# Remodelling a nanobody interface on ribosomal protein uL5

Near the C-terminal end of the target, in a loop, lies a lysine within a strongly basic stretch: a long, positively charged side chain that an acidic partner could pair with. The target is the large ribosomal subunit protein uL5 from Planctomycetota, possibly a single domain of it. In ribosomes, uL5 helps to hold the 5S rRNA in place. The binder is a nanobody, a single antibody domain that recognizes its target mainly through three loops, CDR1 to CDR3.

Everything reported here is computed, the structures as much as the outcomes: no binder was made or tested, and every effect on binding is a prediction.

Target sequence: MEKTTKPRLRKIYDEQVRSRLKNDFNLGNVMQIPRLKKITVNMGLGVEAKDKRHLAAHTDELSKITSQKPMLQHARKSAATFKLRQGDPVGLKVTLRGERMWYFLDKLVNVAIPRIRDFNGIKPGFDRRGNFTFGLTDQTIFPEVKIDKVTRQQGMDVCLTISGGSDDLSRAMLEGLGFPLKRKAQAKGKA

Starting nanobody: QVQLVESGGGSVQAGGSLRLSCAASGVTLSTYRVGWFRQAPGKQREFVAAINWLGNHAYYADSVKGRFTITRDNAKNTMYLQMDSLKPEDTAVYYCNADYVGSDDPEYDYWGQGTQVTVSS

Modelled complex:
């Protein structure tokens, strides 16, 4: 069997999206062309991170989702409102780059997001520097997470770090890769 | 002056097919998300289908998946909605929409005037 040598969405980016962005938006400076640099996935566990069984379960879930071992995150400061002390475990983080990043994006866009109940598109969460963040409330949208083994619903934040510095161009890139951003016209219209 | 003009509407019996067209003038659709919405009498306008600016991803409302197909032809500055296996509940005025991907500013959001589709039992 012949192995795939390039992730599907990376091929689409390299062959279609990049050149169309440059030409159709008249980008004269290569630094203006958005590039996906990394994807960061964070599970904020709060007090659940202190329970070794829950921590191990969510570590396993996130490892299977991303195909990469999560890094344990610790509180930097005490937070009395959450009964957290400096150094307490608080969450899990995975930073994806290269081919793993592209495979995760493809799974996210084409497998996981379509499984969200009552999906109406993802609200844009751009940071005015071209980066995009959105939240997922339920880890079971990923097929690697077996529903009959889940004891706790756990959400995550997904941050796409994109070069170029422009929210508008990052939006165009993500749309070209199939990312289902909420359309501004879905609830409005004039005749 | 930007105009989107729908055509191809009409009356058809249930199970039939229609093809809607939306031709643009005053704007080049190649950097636009394009789509179709519909409004039945007494109901709010609802999403039907959309295709991204590259033409490589199409999106459909659950009520029309598998029956409708959206396409675009950038050389003709036109988009199409092929509607197969039509049902009486598809009866509505169909509007095309073009939405510029390079800005969230609503001034780059254009609408056609609509074309009537009627599906008889």
């Amino acid at each position: 069997m012949e192995k795939t040598t390039k992730p599907r969405l990376r091929k689409i980016y390299d062959e279609q999206v990049r050149s169309r962005l440059k030409n159709d938006f008249n980008l004269g400076n290569v630094m203006q062309i958005p590039r996906l640099k990394k994807i960061t996935v964070n599970m904020g566990l709060g007090v659940e991170a202190k329970d070794k069984r829950h921590l191990a379960a969510h570590t396993d879930e996130l490892s299977k989702i991303t195909s990469q071992k999560p890094m344990l995150q610790h509180a930097r400061k005490s937070a009395a409102t959450f009964k957290l002390r400096q150094g307490d475990p608080v969450g899990l983080k995975v930073t994806l780059r290269g081919e793993r990043m592209w495979y995760f994006l493809d799974k996210l866009v084409n497998v996981a997001i379509p499984r969200i109940r009552d999906f109406n598109g993802i609200k844009p969460g751009f940071d005015r520097r071209g980066n995009f963040t959105f939240g997922l409330t339920d880890q079971t949208i990923f097929p690697e997470v077996k529903i009959d083994k889940v004891t706790r619903q756990q959400g995550m934040d997904v941050c796409l770090t994109i070069s170029g510095g422009s929210d508008d161009l990052s939006r165009a890139m993500l749309e070209g890769l199939g990312f289902p951003l909420k359309r501004k016209a879905q609830a409005k219209g004039k005749a | 002056q930007v105009q989107l003009v729908e055509s191809g509407g009409g009356s058809v019996q249930a199970g039939g097919s229609l093809r809607l067209s939306c031709a643009a003038s005053g704007v080049t659709l190649s950097t636009y998300r394009v789509g179709w919405f519909r409004q039945a009498p007494g109901k709010q306008r609802e999403f039907v289908a959309a295709i991204n600016w590259l033409g490589n991803h199409a999106y459909y409302a659950d009520s029309v998946k598998g029956r409708f197909t959206i396409t675009r032809d950038n050389a003709k500055n036109t988009m199409y909605l092929q509607m197969d296996s039509l049902k009486p509940e598809d009866t509505a005025v169909y509007y095309c929409n073009a939405d510029y991907v390079g800005s969230d500013d609503p001034e780059y959001d254009y609408w056609g005037q609509g074309t009537q589709v009627t599906v008889s039992s």

The lysine is K184 of the target, flanked by R183 and followed by a tail that ends at A191. Numbering is sequential along each chain, not an antibody scheme. The starting nanobody is the first baseline, and its placement on the target is not predicted reliably, so its contacts cannot be described with confidence.

## 1. T31N/S103I/D104Y

This variant changes T31 in CDR1 to asparagine and, in CDR3, S103 to isoleucine and D104 to tyrosine. None of the three old residues has a dependable contact in the baseline model. The T31N/S103I/D104Y variant looks like a worse predicted binder than the baseline, which is retained. The new residues cannot be placed reliably either, so no contact explains the result, and the three mutations cannot be separated.

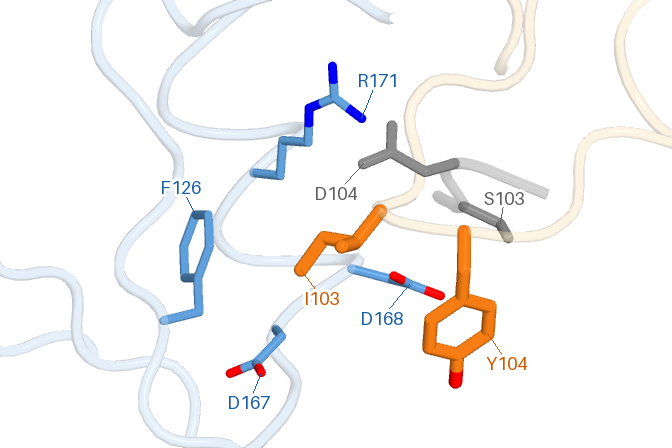
The S103I and D104Y mutations near target residues F126, D167, D168 and R171, with the old side chains gray, the new ones orange, the target's residues blue, and the old binder laid onto the new pose. Only one of the repeated predictions is pictured each time, with dashes for its possible hydrogen bonds; the text goes by what most predictions agree on, which may be fewer bonds.

## 2. W53N/D104F

W53 in CDR2 becomes asparagine and D104 in CDR3 becomes phenylalanine. What either old residue touches is uncertain. The predicted binding verdict for W53N/D104F is worsened, and the baseline stands. One mutation removes an aromatic ring and the other adds one, but without a trustworthy placement the loss cannot be assigned to either.

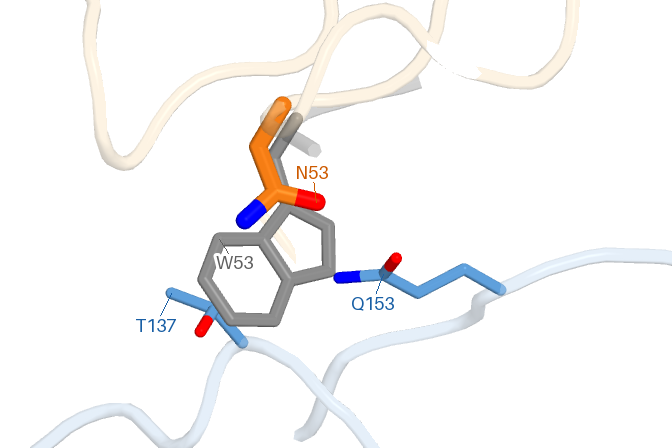
The W53N mutation near target residues T137 and Q153, with the old binder laid onto the new pose.

## 3. W53T/H57F

Both mutations lie in CDR2: W53 becomes threonine and H57 becomes phenylalanine. Again, the baseline offers no firm contacts for the old side chains. Computed scoring of W53T/H57F places it below the baseline, which is kept. The new contacts are equally unclear. Position 53 has again lost a large aromatic side chain, though H57F may share responsibility.

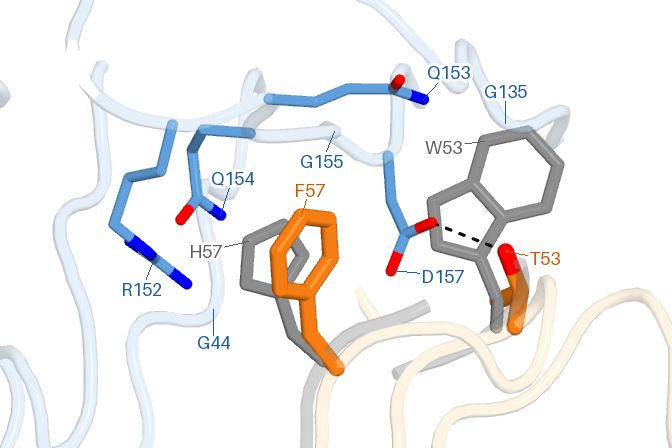
The W53T and H57F mutations near target residues G44, R152, Q153 and D157, with the old binder laid onto the new pose.

## 4. Y59D

A single mutation replaces Y59, at the end of CDR2, with aspartate. The tyrosine has no reliably modelled partner. Once Y59D is made, the predicted interaction with the target is preserved at the baseline's level, and the baseline is not replaced. The model does give D59 a salt bridge with the target's R183, as opposite charges allow. Evidently that pairing alone does not bring a predicted gain.

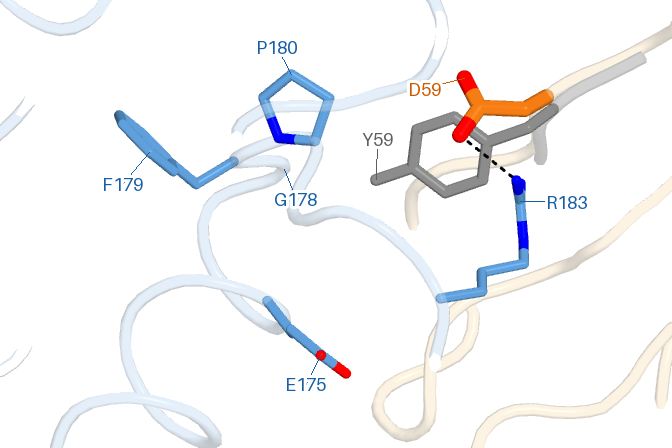
The Y59D mutation near target residues E175, G178, F179 and R183.

## 5. R33Y

R33, in CDR1, becomes tyrosine, exchanging a positive charge for an aromatic ring. The arginine's contacts are not resolved in the baseline. Modelling suggests that, upon R33Y, the binder loses affinity for the target, so the baseline stays. Y33 has no dependable contacts, and the model does not show why the change is unfavorable.

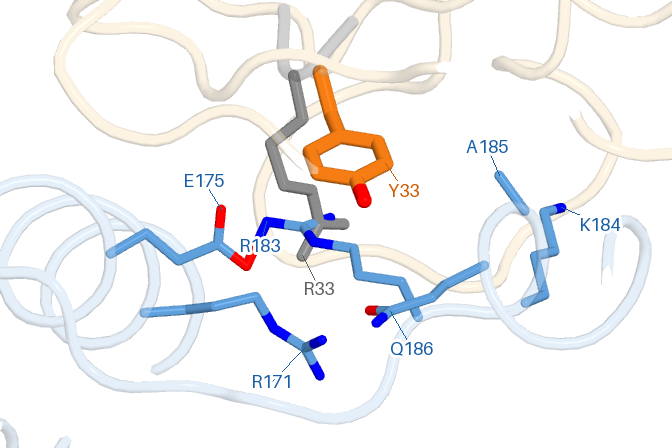
The R33Y mutation near target residues R171, E175, R183, K184 and Q186.

## 6. T31D/W53E/Y100D

One acidic residue enters each CDR: T31 becomes aspartate, W53 glutamate and Y100 aspartate. The old residues have no secure contacts to report. The T31D/W53E/Y100D variant looks like a worse predicted binder than the baseline, which again remains. The target's basic tail might seem to invite acids, but none of these three finds a partner that the model supports. Two aromatic side chains are also lost, and the separate effects are unknown.

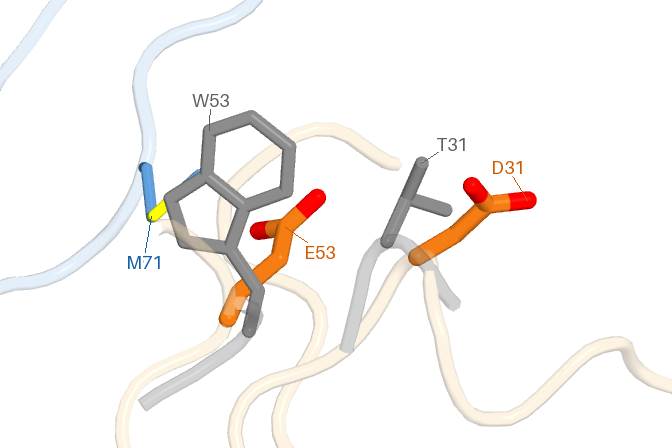
The T31D and W53E mutations near target residue M71, with the old binder laid onto the new pose.

## 7. W53F

Here W53 alone changes, to phenylalanine, so the position stays aromatic but becomes smaller. The tryptophan's own contacts remain undefined. The predicted binding verdict for W53F is improved, by a large margin, and this variant becomes the baseline. F53 now lies against R20, E175 and G176 of the target. A likely reason is that this site favors an aromatic ring but has limited room for tryptophan's larger one.

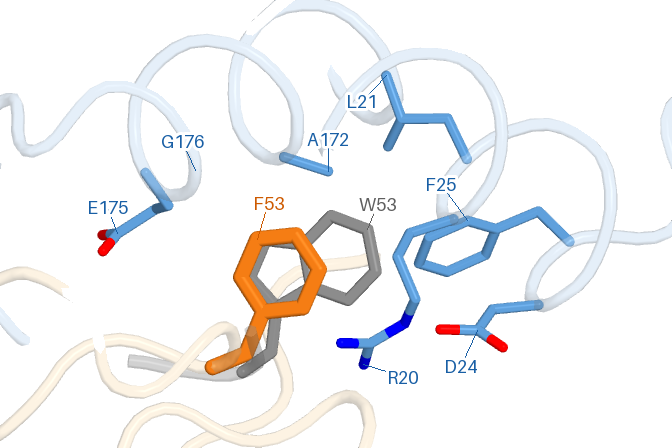
The W53F mutation near target residues R20, A172, E175 and G176.

## 8. S103H

S103 in CDR3, whose backbone hydrogen-bonds to K184 of the target, becomes histidine. Computed scoring of S103H places it below the baseline, so S103 is kept. The backbone bond to K184 survives, H103 leans against D168, and F53 gains a backbone hydrogen bond to R20. The listed contacts therefore do not explain the loss.

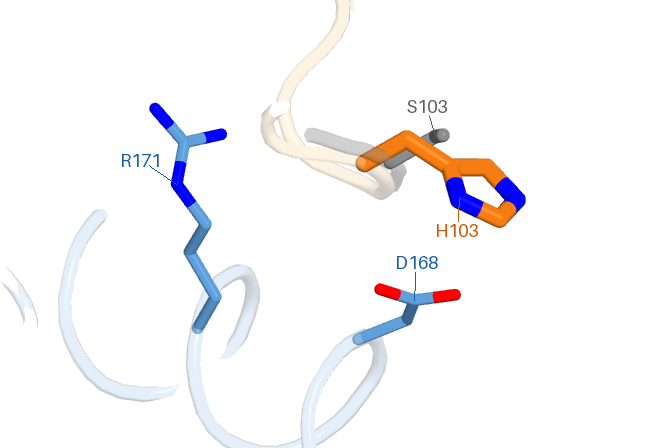
The S103H mutation near target residues D168 and R171.

## 9. L54I/D105N

In CDR2, L54 becomes isoleucine. It touches V17, R20 and G176 of the target. In CDR3, D105, which only grazes K184, becomes asparagine. Once L54I/D105N is made, the predicted interaction is strengthened, and both mutations are carried forward. I54 keeps its neighbors and adds Q16, while N105 still only grazes K184. N52 gains a hydrogen bond to the backbone of G176, and R33 moves away from the similarly charged R183. Relief of that repulsion may help, but the two mutations are not tested apart.

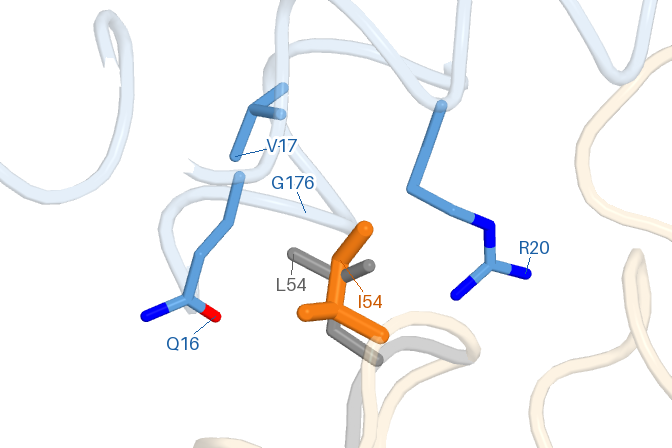
The L54I mutation near target residues Q16, V17, R20 and G176.

## 10. T31R/G102A/D104Q

T31, in CDR1, rests against D24 and F25 of the target and becomes arginine. In CDR3, G102, with only slight contact to F25, D168 and R171, becomes alanine. D104, uncomfortably close to the equally negative D168, becomes glutamine. Modelling suggests that, upon T31R/G102A/D104Q, the binder gains affinity, and the variant becomes the baseline. R31 stays beside D24 and F25, A102 sits more firmly against F25 and D168, and Q104 meets P124 and hydrogen-bonds to R171. R33 loses a hydrogen bond to the backbone of L181. Removing the negative charge near D168 plausibly contributes, though the credit cannot be divided.

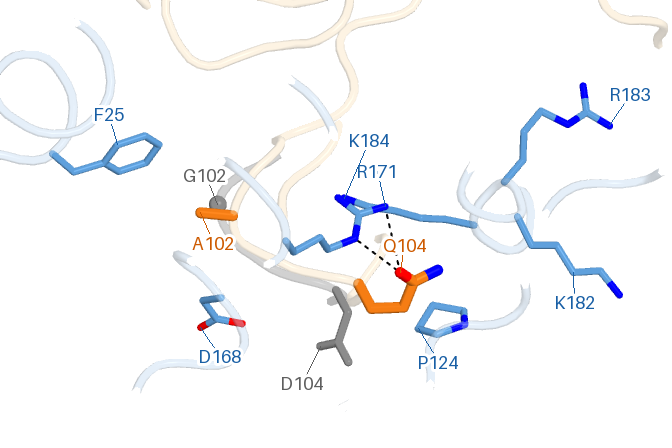
The G102A and D104Q mutations near target residues F25, P124, D168 and R171.

## 11. S103R

S103 is mutated again, this time to arginine. In the current baseline its backbone hydrogen-bonds to both R171 and K184. The S103R variant looks like a far worse predicted binder than the baseline, which is retained. Both backbone bonds disappear, and R103 makes only glancing contact with D168 and R171. D99 and Y100 also lose contacts with K184, while R45 gains some along the tail. A bulky positive side chain close to R171 probably disturbs this part of CDR3.

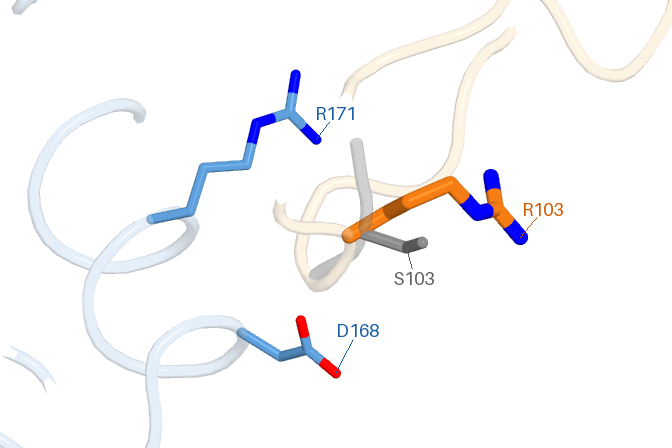
The S103R mutation near target residues D168 and R171.

## 12. A102H/Q104W

Two CDR3 residues are enlarged: A102, resting on F25 and D168, becomes histidine, and Q104, beside P124 and hydrogen-bonded to R171, becomes tryptophan. The predicted binding verdict for A102H/Q104W is worsened, and severely, so neither mutation is kept. H102 hydrogen-bonds to D24 and touches F25 and A172. W104 covers P124, R171 and K184. Yet R31 leaves F25, and the backbone of S103 loses its bond to R171. Added bulk may cost more here than its new contacts return, although the variant does not show which residue is responsible.

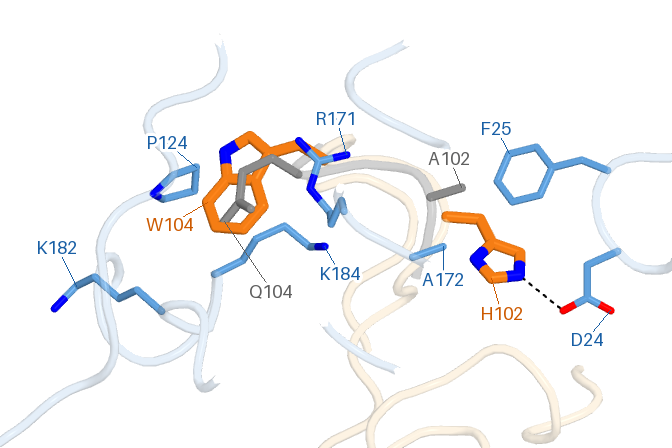
The A102H and Q104W mutations near target residues D24, F25, P124, R171 and K184.

## 13. S30D/F53M/I54L

S30, in CDR1, hydrogen-bonds through its backbone to R20 and becomes aspartate. In CDR2, F53, which has the same kind of bond to R20 and lies against R20 and G176, becomes methionine. I54, set among Q16, V17, R20 and G176, becomes leucine. Computed scoring of S30D/F53M/I54L places it far below the baseline, which stands. The modelled binder shifts, and none of the three new residues holds a stable contact with the target. Loss of the aromatic ring at position 53 is a plausible factor, but all three mutations remain suspects.

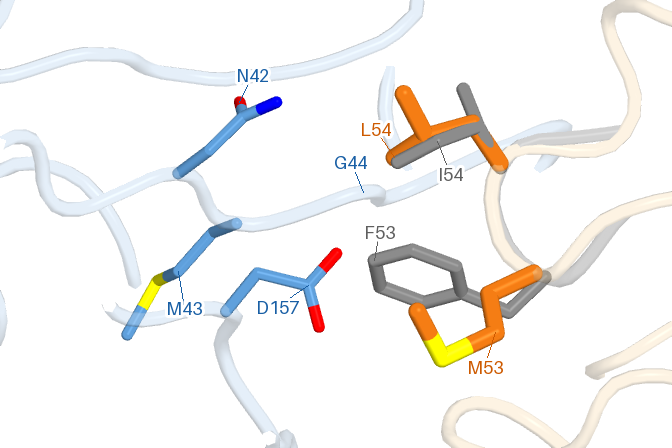
The F53M and I54L mutations near target residues N42, M43, G44 and D157, with the old binder laid onto the new pose.

## 14. H57R

H57, in CDR2, only brushes N110 of the target and becomes arginine. Once H57R is made, the predicted interaction is strengthened, and the mutation is carried forward. R57 hydrogen-bonds to N110 and lies against G178, although it also comes near the like-charged R8. The longer, polar side chain probably gains by reaching N110 properly.

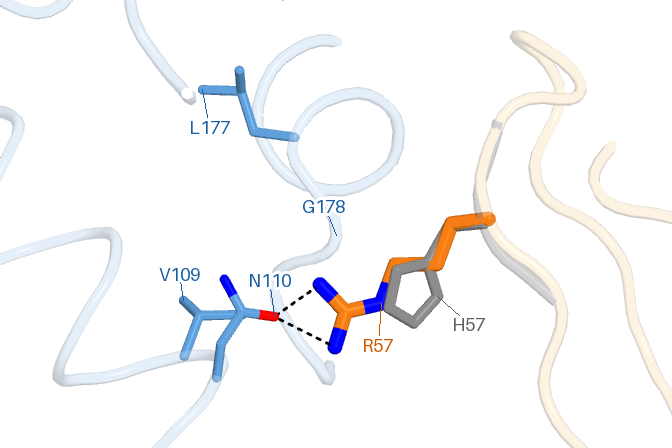
The H57R mutation near target residues V109, N110, L177 and G178.

## 15. S30N/D99E

S30, whose backbone hydrogen-bonds to R20, becomes asparagine. In CDR3, D99, which forms a salt bridge with K184, becomes glutamate. Modelling suggests that, upon S30N/D99E, the binder gains affinity, and the variant becomes the baseline. N30 keeps the backbone bond and adds a hydrogen bond to D24. E99 now forms its salt bridge with R183 while still touching K184. F37 gains contact with A185 and A187, whereas N52 loses its bond to G176. Glutamate's extra length may help it to reach R183, but the share of each mutation is unknown.

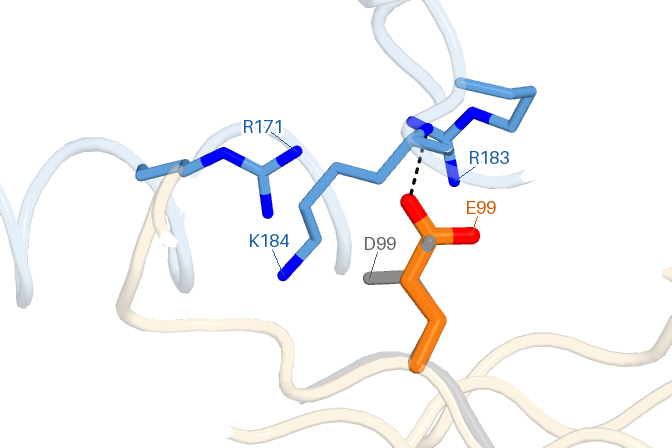
The D99E mutation near target residues R171, R183 and K184.

## The final design

The last variant is the best overall, and it is predicted to bind far better than the starting nanobody. Its modelled interface is confident.

Final nanobody: QVQLVESGGGSVQAGGSLRLSCAASGVTLNRYRVGWFRQAPGKQREFVAAINFIGNRAYYADSVKGRFTITRDNAKNTMYLQMDSLKPEDTAVYYCNAEYVASQNPEYDYWGQGTQVTVSS

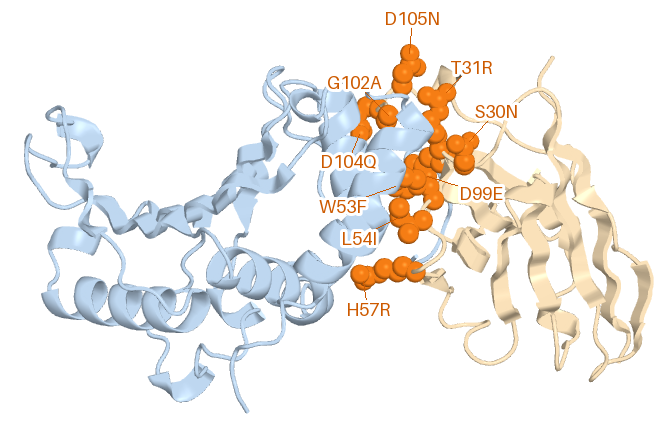
The whole final complex, with the target in pale blue, the binder in pale orange, and the side chains that differ from the start shown as orange spheres.

## What this target wants from a binder

The predictions favor a compact aromatic residue at position 53, against R20, A172, E175 and G176. Phenylalanine is the best supported choice, since W53F was tested alone. Asparagine, threonine, glutamate and methionine all accompany losses, but always alongside other mutations. Isoleucine at 54 suits the neighboring surface of Q16, V17 and R20, though its advantage over leucine is not isolated. Arginine at 57, tested alone, is favored for reaching N110.

In CDR3, the basic stretch at R183 and K184 suits acids at 99 and 109. D109 forms a salt bridge with K184 and was never varied, and the step from D99 to E99 came with S30N. An acid placed elsewhere is no guaranteed gain, as Y59D shows. Position 103 favors a small serine: histidine and arginine, each tested alone, are both predicted to be worse. Small alanine at 102 and neutral, polar glutamine at 104 belong to the best design, while the paired larger replacements are strongly disfavored. An acid at 104 lies poorly beside D168.

Asparagine at 30 and arginine at 31 both have D24 within reach, but neither was tested alone. R33 is best left in place: tyrosine is predicted to be worse there, even though the arginine sits near R183. Finally, framework residues F37, Q44, R45, E46, F47 and W111 line the target's tail from A185 to A191. They were never varied, so keeping them is the cautious choice.